A tryptophan on a strand of the target, a DUF6129 domain-containing protein from Pseudomonadota, lies amid the site explored here. The binder is a nanobody. Every structure and binding effect below is computed, not measured.

Target: MTPEVTEKVAAAVTRIGLADGETTLAQLRSEFPGLRFAWCWDDDVGSGKPVWDSDLFALYLYESGDHCLGLTTDYASAGGFLVAEKVEE

Starting nanobody: QVQLVESGGGLVQAGGSLRLSCAASGSISGLNVYGWYRQAPGKQRDFLAVISRRGRAEYADSVKGRFTISRDNAKNTAYLQMNSLKVEDTAVYYCAASRFPYAEDPYWGQGTQVTVSS

This is the structural model for those sequences.
């Protein structure tokens, strides 16, 4: 995993949009079949540092287990991304 | 260690309403999201609705306006209010729980049958 991949995924999320979290995930999984993806509203992330951040969403590096999602800051151990959609109010 | 138990299914006439419940127990700390899905005979399991711990919800277009997901965090229970039921809503309805919405491997309940007759 490299920062270049992060930028490609960020560009893809920007193009696909976030109108529907299920649709966004399905398209990302299709475009990046070697990577794992999760999505949430940004106030549900908990602890962690984003590797990409904008007004509309942030990306976090994701190291997967069975039913648990592990967030990491280490590109060497990362296998995918959590897409955190920014909540407006 | 997580157990999800659906209830409230049954037979209802078209145009009627049902309310499904999903009670969660066991090691549920960190499970922030409940979802409802359904599977009709010979069909794939379809997403219906999802709700976060903070009460944010998303719905499939096919049920938007007719179905409402809600939750009671004190009871660790999620609900699906289904109004204006149609024959095509006939399916087994499943509760799911996970850390994040749309998880590939959520915890599943055993399902509850909903049958809508004309």
């Amino acid at each position: 995993m490299t920062p270049e991949v992060t930028e490609k995924v960020a560009a893809a999320v920007t193009r696909i949009g976030l109108a529907d979290g299920e649709t966004t995930l399905a398209q990302l999984r299709s475009e990046f079949p070697g990577l794992r993806f999760a999505w949430c509203w940004d106030d549900d992330v908990g602890s962690g540092k984003p590797v990409w951040d904008s007004d509309l969403f942030a990306l976090y590096l994701y190291e997967s287990g069975d039913h648990c999602l592990g967030l990491t800051t280490d590109y060497a151990s990362a296998g995918g991304f959590l897409v955190a959609e920014k909540v407006e109010e | 260690q997580v157990q999800l138990v659906e209830s409230g299914g049954g037979l209802v006439q078209a145009g009627g309403s049902l309310r499904l419940s999903c009670a969660a127990s066991g090691s549920i700390s960190g499970l922030n999201v409940y979802g409802w899905y359904r599977q009709a005979p010979g069909k794939q399991r379809d997403f219906l609705a999802v709700i976060s711990r903070r009460g944010r919800a998303e719905y499939a277009d096919s049920v938007k306006g007719r179905f409402t997901i809600s939750r009671d965090n004190a009871k660790n229970t999620a609900y699906l209010q289904m109004n204006s039921l149609k024959v095509e809503d006939t399916a087994v309805y499943y509760c799911a729980a996970s850390r994040f919405p749309y998880a590939e491997d959520p915890y599943w309940g055993q399902g509850t049958q909903v049958t809508v007759s004309s």

Numbering is sequential along each chain, with no antibody scheme. That tryptophan is the target's W39. The binder's CDR3 loop lies against it, while CDR2 meets the target's W41 and D43. All mutations are in the binder, each variant made from the running best and compared with it.

## Variant 1

Problem: Quick sanity check on R56K, P101N, Y102K and E104D: gain, loss, or wash?

Solution: A large predicted loss, with no reliable pose. Binder R56 and E104 had formed salt bridges with target D43 and R29, while P101 and Y102 lay against W39. Shorter charged residues and lost rings could all contribute.

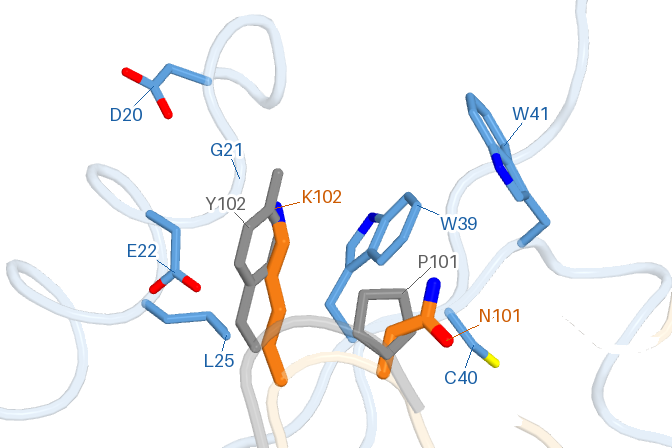
Y102K and P101N near target E22, L25 and W39, with old side chains gray, new ones orange and target residues blue. Here and below, any dashes link polar atoms that lie close in one sampled model; only those that persist from model to model count as bonds in the text.

## Variant 2

Problem: Evaluate the effect of Y102F and P106A on affinity.

Solution: Predicted affinity falls sharply, and the placement becomes uncertain. Binder Y102 had nestled against target G21, E22, L25 and W39, while P106 only grazed H67. These contacts don't explain why such mild changes cost so much.

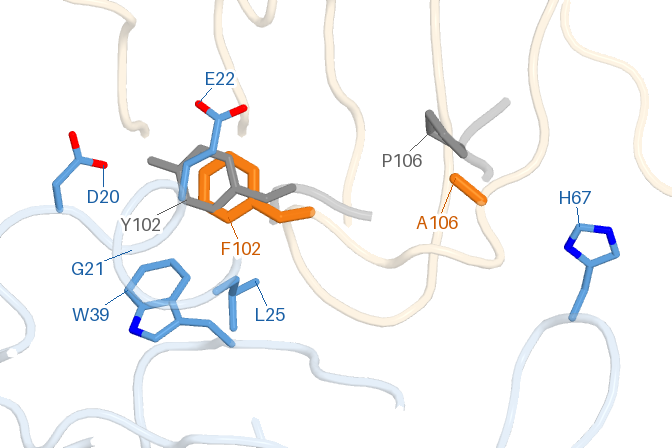
Y102F and P106A with target E22, L25, W39 and H67.

## Variant 3

Problem: Does the E58G, F100L, D105Y, Y107R variant hold on more tightly?

Solution: Seemingly not; its predicted grip loosens, and no pose is convincing. The mutations remove binder E58 from target W41, shrink F100 against A38, C40, L69 and L82, and replace both D105 and Y107 beside H67. Their effects can't be separated.

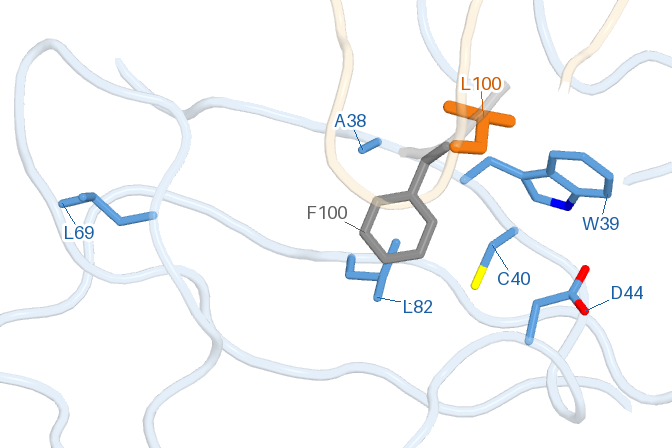
F100L among target A38, C40, L69 and L82.

## Variant 4

Problem: R99K, F100R, P106V and Y107W: gain, loss, or wash?

Solution: A heavy predicted loss, without a dependable pose. Binder R99 had hydrogen-bonded to the target's V45 backbone, and residues 106 and 107 bordered H67. Putting a charge in F100's greasy pocket is one plausible culprit.

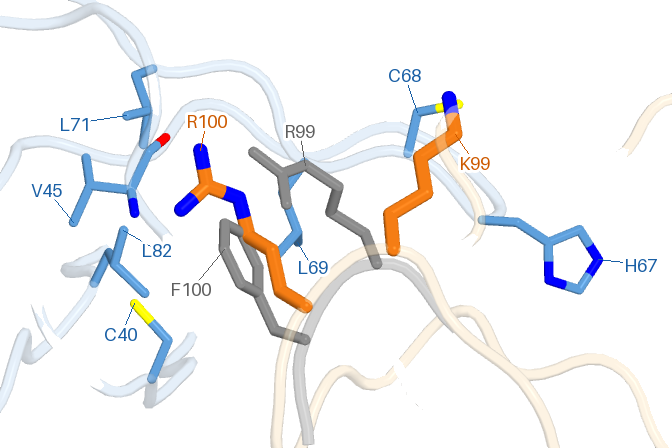
F100R and R99K, overlaid on the earlier pose, near target V45, L69 and L82.

## Variant 5

Problem: How do F100M and P101I affect affinity?

Solution: Predicted affinity drops steeply, and the model cannot settle the complex. Binder F100 and P101 had both contacted target C40. Their replacements are hydrophobic too, so shape may matter here.

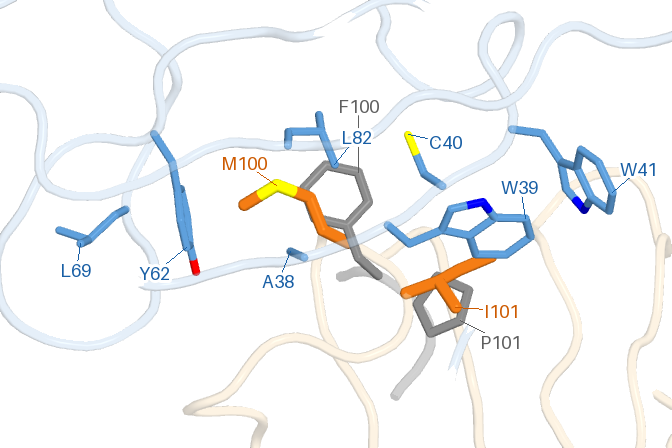
F100M and P101I beside target W39, C40 and L82.

## Variant 6

Problem: Do S52G and E104D tighten the hold?

Solution: Seemingly not; the modelled hold is far weaker and the pose doubtful. Glycine removes the binder side chain touching target W41, and aspartate may be too short to reach R29 well. Either could be responsible.

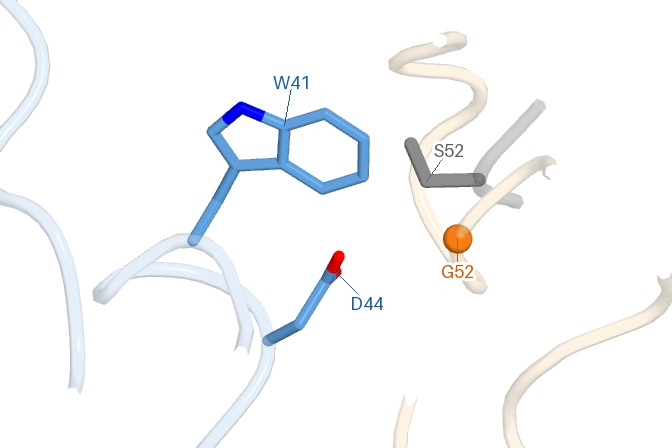
S52G beside target W41 and D44.

## Variant 7

Problem: Quick check on S52R, Y102S, P106I and Y107R: gain, loss, or wash?

Solution: A large predicted loss, with no trustworthy placement. The binder gives up rings that met target W39 and H67, and arginine may crowd W41 where little S52 sat.

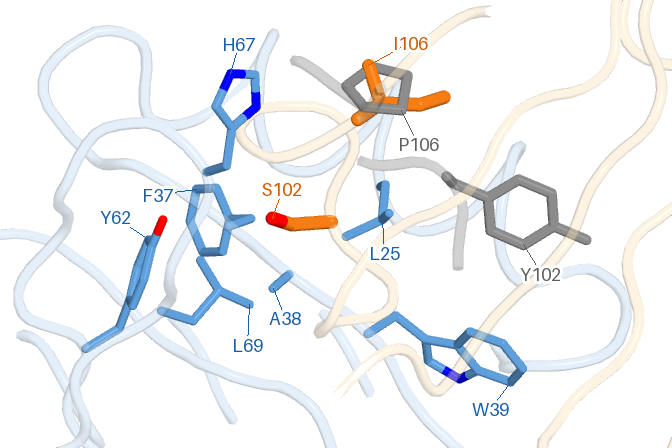
Y102S and P106I, overlaid on the earlier pose, near target L25, W39 and H67.

## Variant 8

Problem: Evaluate the effect of P101A on affinity.

Solution: Predicted affinity rises greatly, making this the running best. Binder P101 touched target W39 and C40, but proline has no backbone NH to donate. A101 keeps the W39 contact and forms a backbone-to-backbone hydrogen bond with it, probably the key to the gain. Nearby, binder Y102 gains a backbone hydrogen bond to target R29, and E104 a salt bridge with R36.

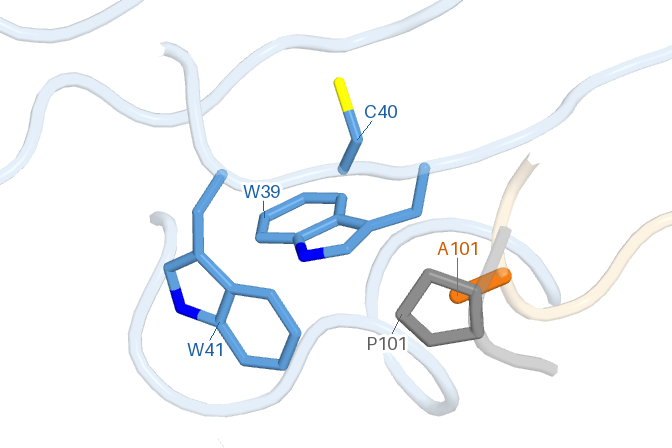
P101A alongside target W39, C40 and W41.

## Variant 9

Problem: Does the Y102N, Y107T variant hold on more tightly?

Solution: Seemingly not; the predicted grip is much looser and the pose unresolved. Small polar side chains probably cannot cover the target as the binder's tyrosines did, Y102 at L25 and W39, and Y107 at H67.

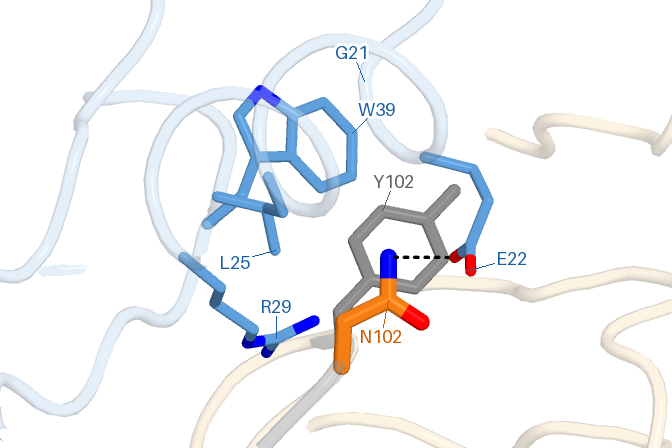
Y102N among target G21, E22, L25, R29 and W39.

## Variant 10

Problem: E58L and Y102F: gain, loss, or wash?

Solution: A predicted gain, and both carry forward. Binder E58 had hydrogen-bonded to the target's G21 backbone but sat near the like charges of D20 and E85. Leucine removes that repulsion and rests against W39 as well as W41. F102 keeps the tyrosine's contacts, so position 58 is the likelier source, though neither mutation is tested alone.

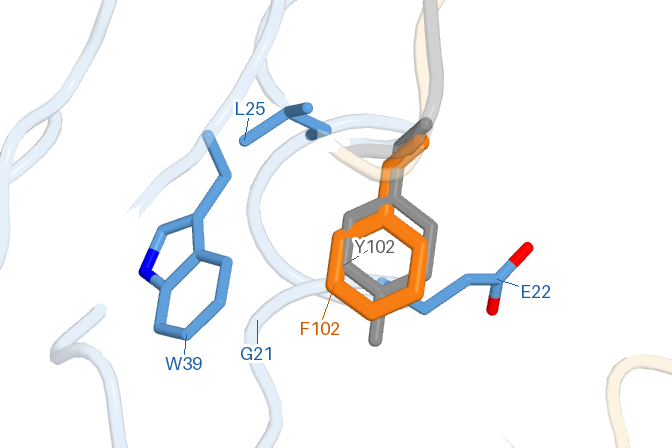
Y102F against target G21, E22, L25 and W39.

## Variant 11

Problem: What do S52N and L58K do to affinity?

Solution: Nothing discernible in the prediction, so the running best stands. Binder N52 keeps serine's hydrogen bond to target D44. K58 still lies along both tryptophans and adds a salt bridge with E85, perhaps offset by the cost of shedding water.

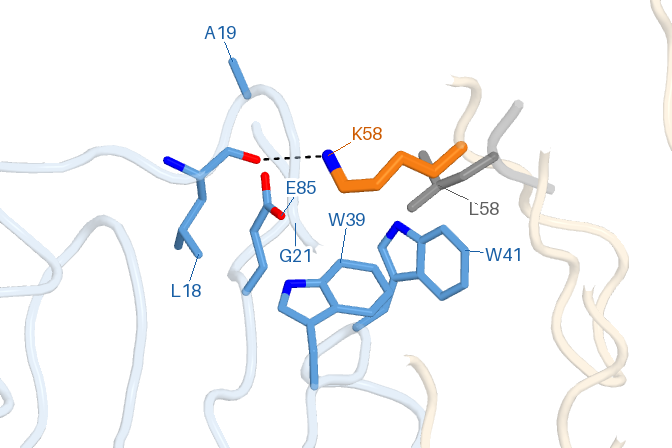
L58K near target W39, W41 and E85.

## Variant 12

Problem: Does L31G strengthen the grip?

Solution: Seemingly not; the predicted grip stays similar, and the mutation is not kept. Binder L31, in CDR1, only brushed target C68. Glycine makes no lasting contact, but there was little to lose.

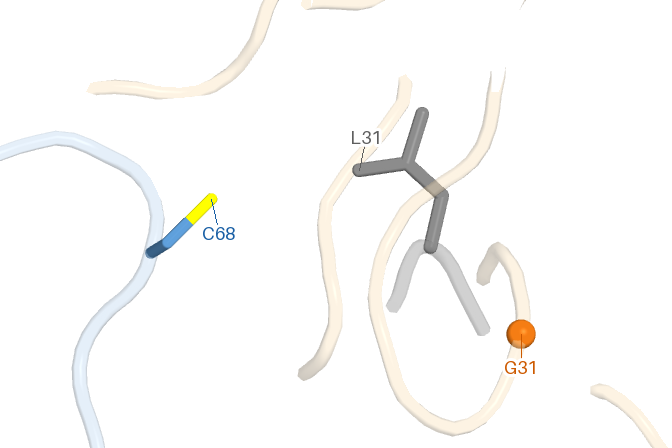
L31G near target C68.

## Variant 13

Problem: Quick check on S52N alone: gain, loss, or wash?

Solution: A predicted wash, so serine stays. Both binder side chains touch target W41 and hydrogen-bond to D44, and asparagine's extra packing against D44 apparently adds little. This suggests L58K was roughly neutral too.

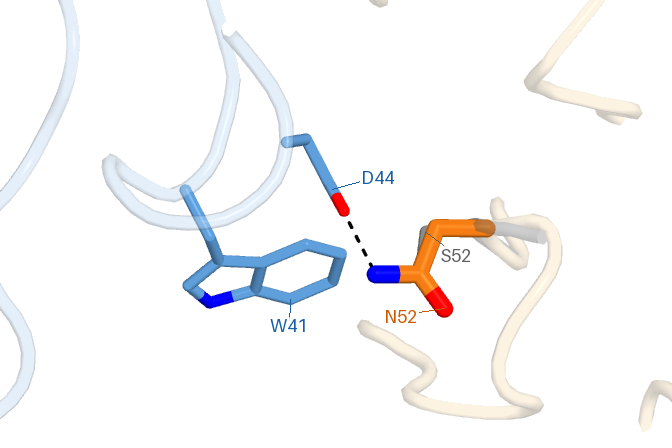
S52N with target W41 and D44.

## Variant 14

Problem: Evaluate the effect of F102R and D105S on affinity.

Solution: Predicted affinity decreases sharply. Binder R102 gains a salt bridge with target E22 but loses contact with W39. S105 trades aspartate's salt bridge with R36 for a hydrogen bond, and in CDR2, S52 loses its bond to target D44. The new charge pair apparently cannot repay these losses.

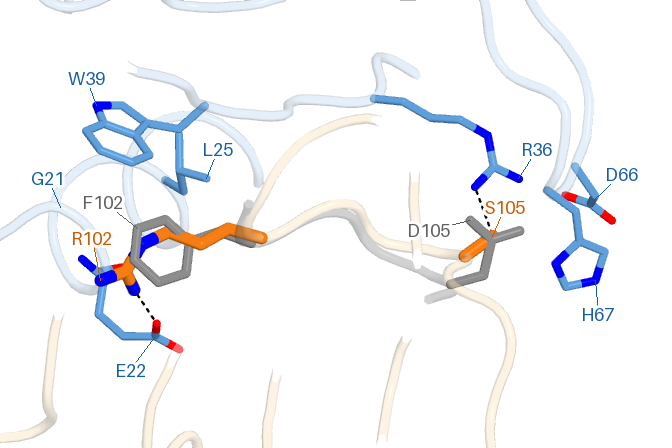
F102R and D105S near target E22, R36, W39 and H67.

## Variant 15

Problem: Does the A103I variant hold on more tightly?

Solution: Seemingly not; its modelled grip is similar, and alanine stays. Binder A103 only skimmed the target, whereas isoleucine presses on A38. However, neighboring E104 loses its packing on target R36 and its hydrogen bond to the F37 backbone, which may cancel the benefit.

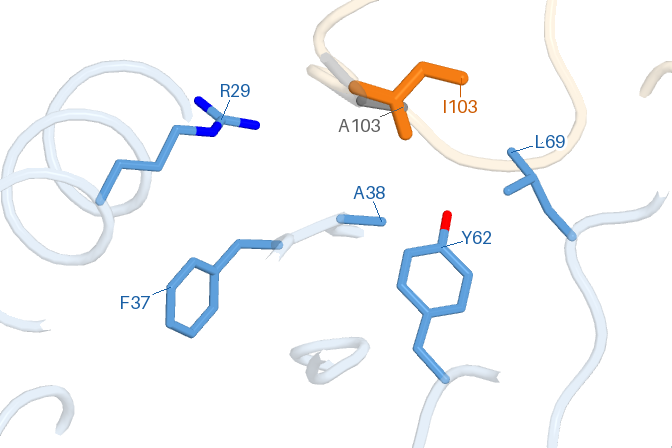
A103I near target R29, F37 and A38.

## Variant 16

Problem: F102N and D105P: gain, loss, or wash?

Solution: A large predicted loss, with no credible pose. The binder loses its ring against target L25 and W39, along with D105's charge beside R36. Proline may also disturb the backbone hydrogen bond to H67.

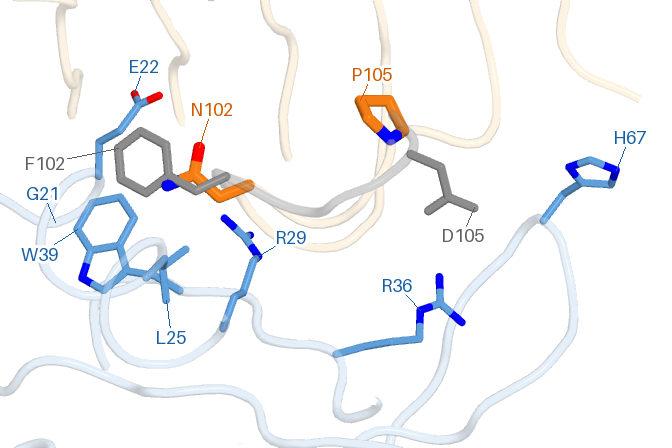
F102N and D105P near target L25, R36, W39 and H67.

## Variant 17

Problem: How does E104V affect affinity?

Solution: Predicted affinity decreases. Binder E104 lay against target R29 and R36, forming a salt bridge with R29 and a hydrogen bond to the F37 backbone. Short, uncharged valine hardly reaches either arginine, suggesting this basic patch favors a long acidic partner.

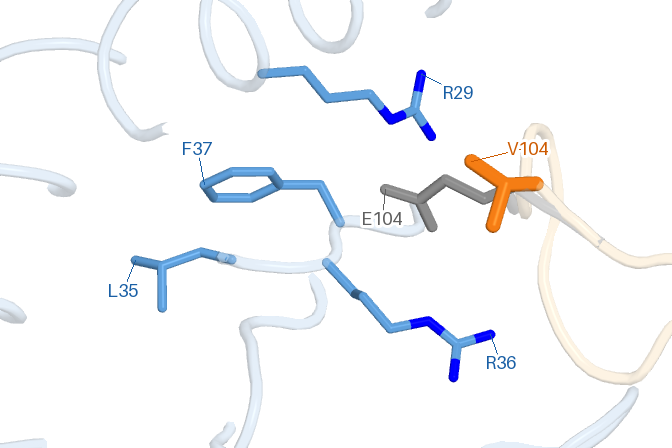
E104V near target R29, R36 and F37.

## Variant 18

Problem: Do G30S, Y34M, S52N and P106A tighten the hold?

Solution: Seemingly yes; the predicted hold improves, and all are kept. Binder positions 30 and 34 make no steady target contact before or after, N52 was neutral alone, and A106 grazes target H67 just as proline did. Elsewhere, binder D105 gains a hydrogen bond to target Y62 but loses its R36 salt bridge, and R56 lets go of D43 and V87. The contacts don't clearly explain the gain.

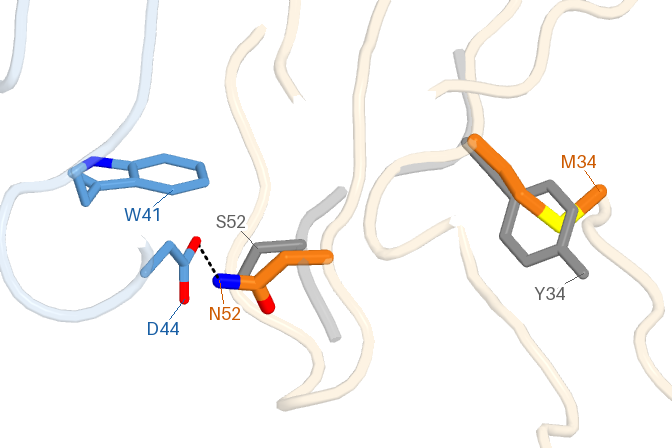
S52N and Y34M, with target W41 and D44.

## What the target wants

The best design overall is variant 18, carrying G30S, Y34M, S52N, E58L, P101A, Y102F and P106A. It is predicted to bind far better than the start, with a confidently modelled interface.

Final nanobody: QVQLVESGGGLVQAGGSLRLSCAASGSISSLNVMGWYRQAPGKQRDFLAVINRRGRALYADSVKGRFTISRDNAKNTAYLQMNSLKVEDTAVYYCAASRFAFAEDAYWGQGTQVTVSS

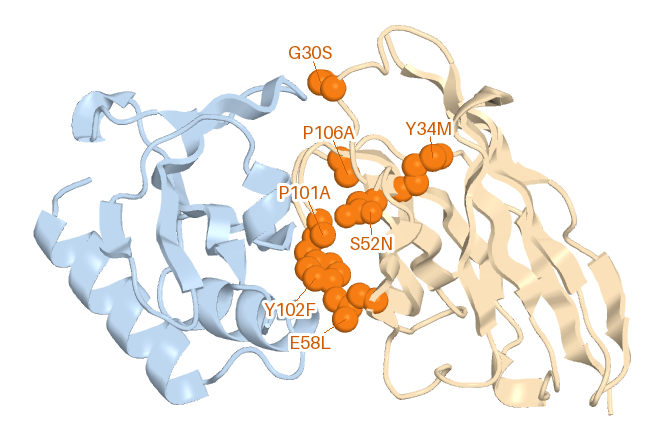
The final complex, with the target pale blue, the binder pale orange and side chains that differ from the start as orange spheres.

The predictions favor a CDR3 whose backbone pairs with target W39, with alanine rather than proline at binder position 101. They favor aromatic neighbors: F100 against target C40, Y62, L71 and L82, and a ring at 102 against L25 and W39. Next come a glutamate at 104 for target R29 and R36, and D105 and Y107 beside H67. The cases for 100, 102, 105 and 107 rest on combined mutations.

In CDR2, the models favor leucine or lysine at 58 across the target's tryptophans, serine or asparagine at 52 for D44, and retain R54 opposite D43.

They argue against an acid at 58, polar or charged replacements at 100 and 102, and shortening 104. Context matters too: Y102F and P106A fare badly together in the starting design, yet both appear in the best one.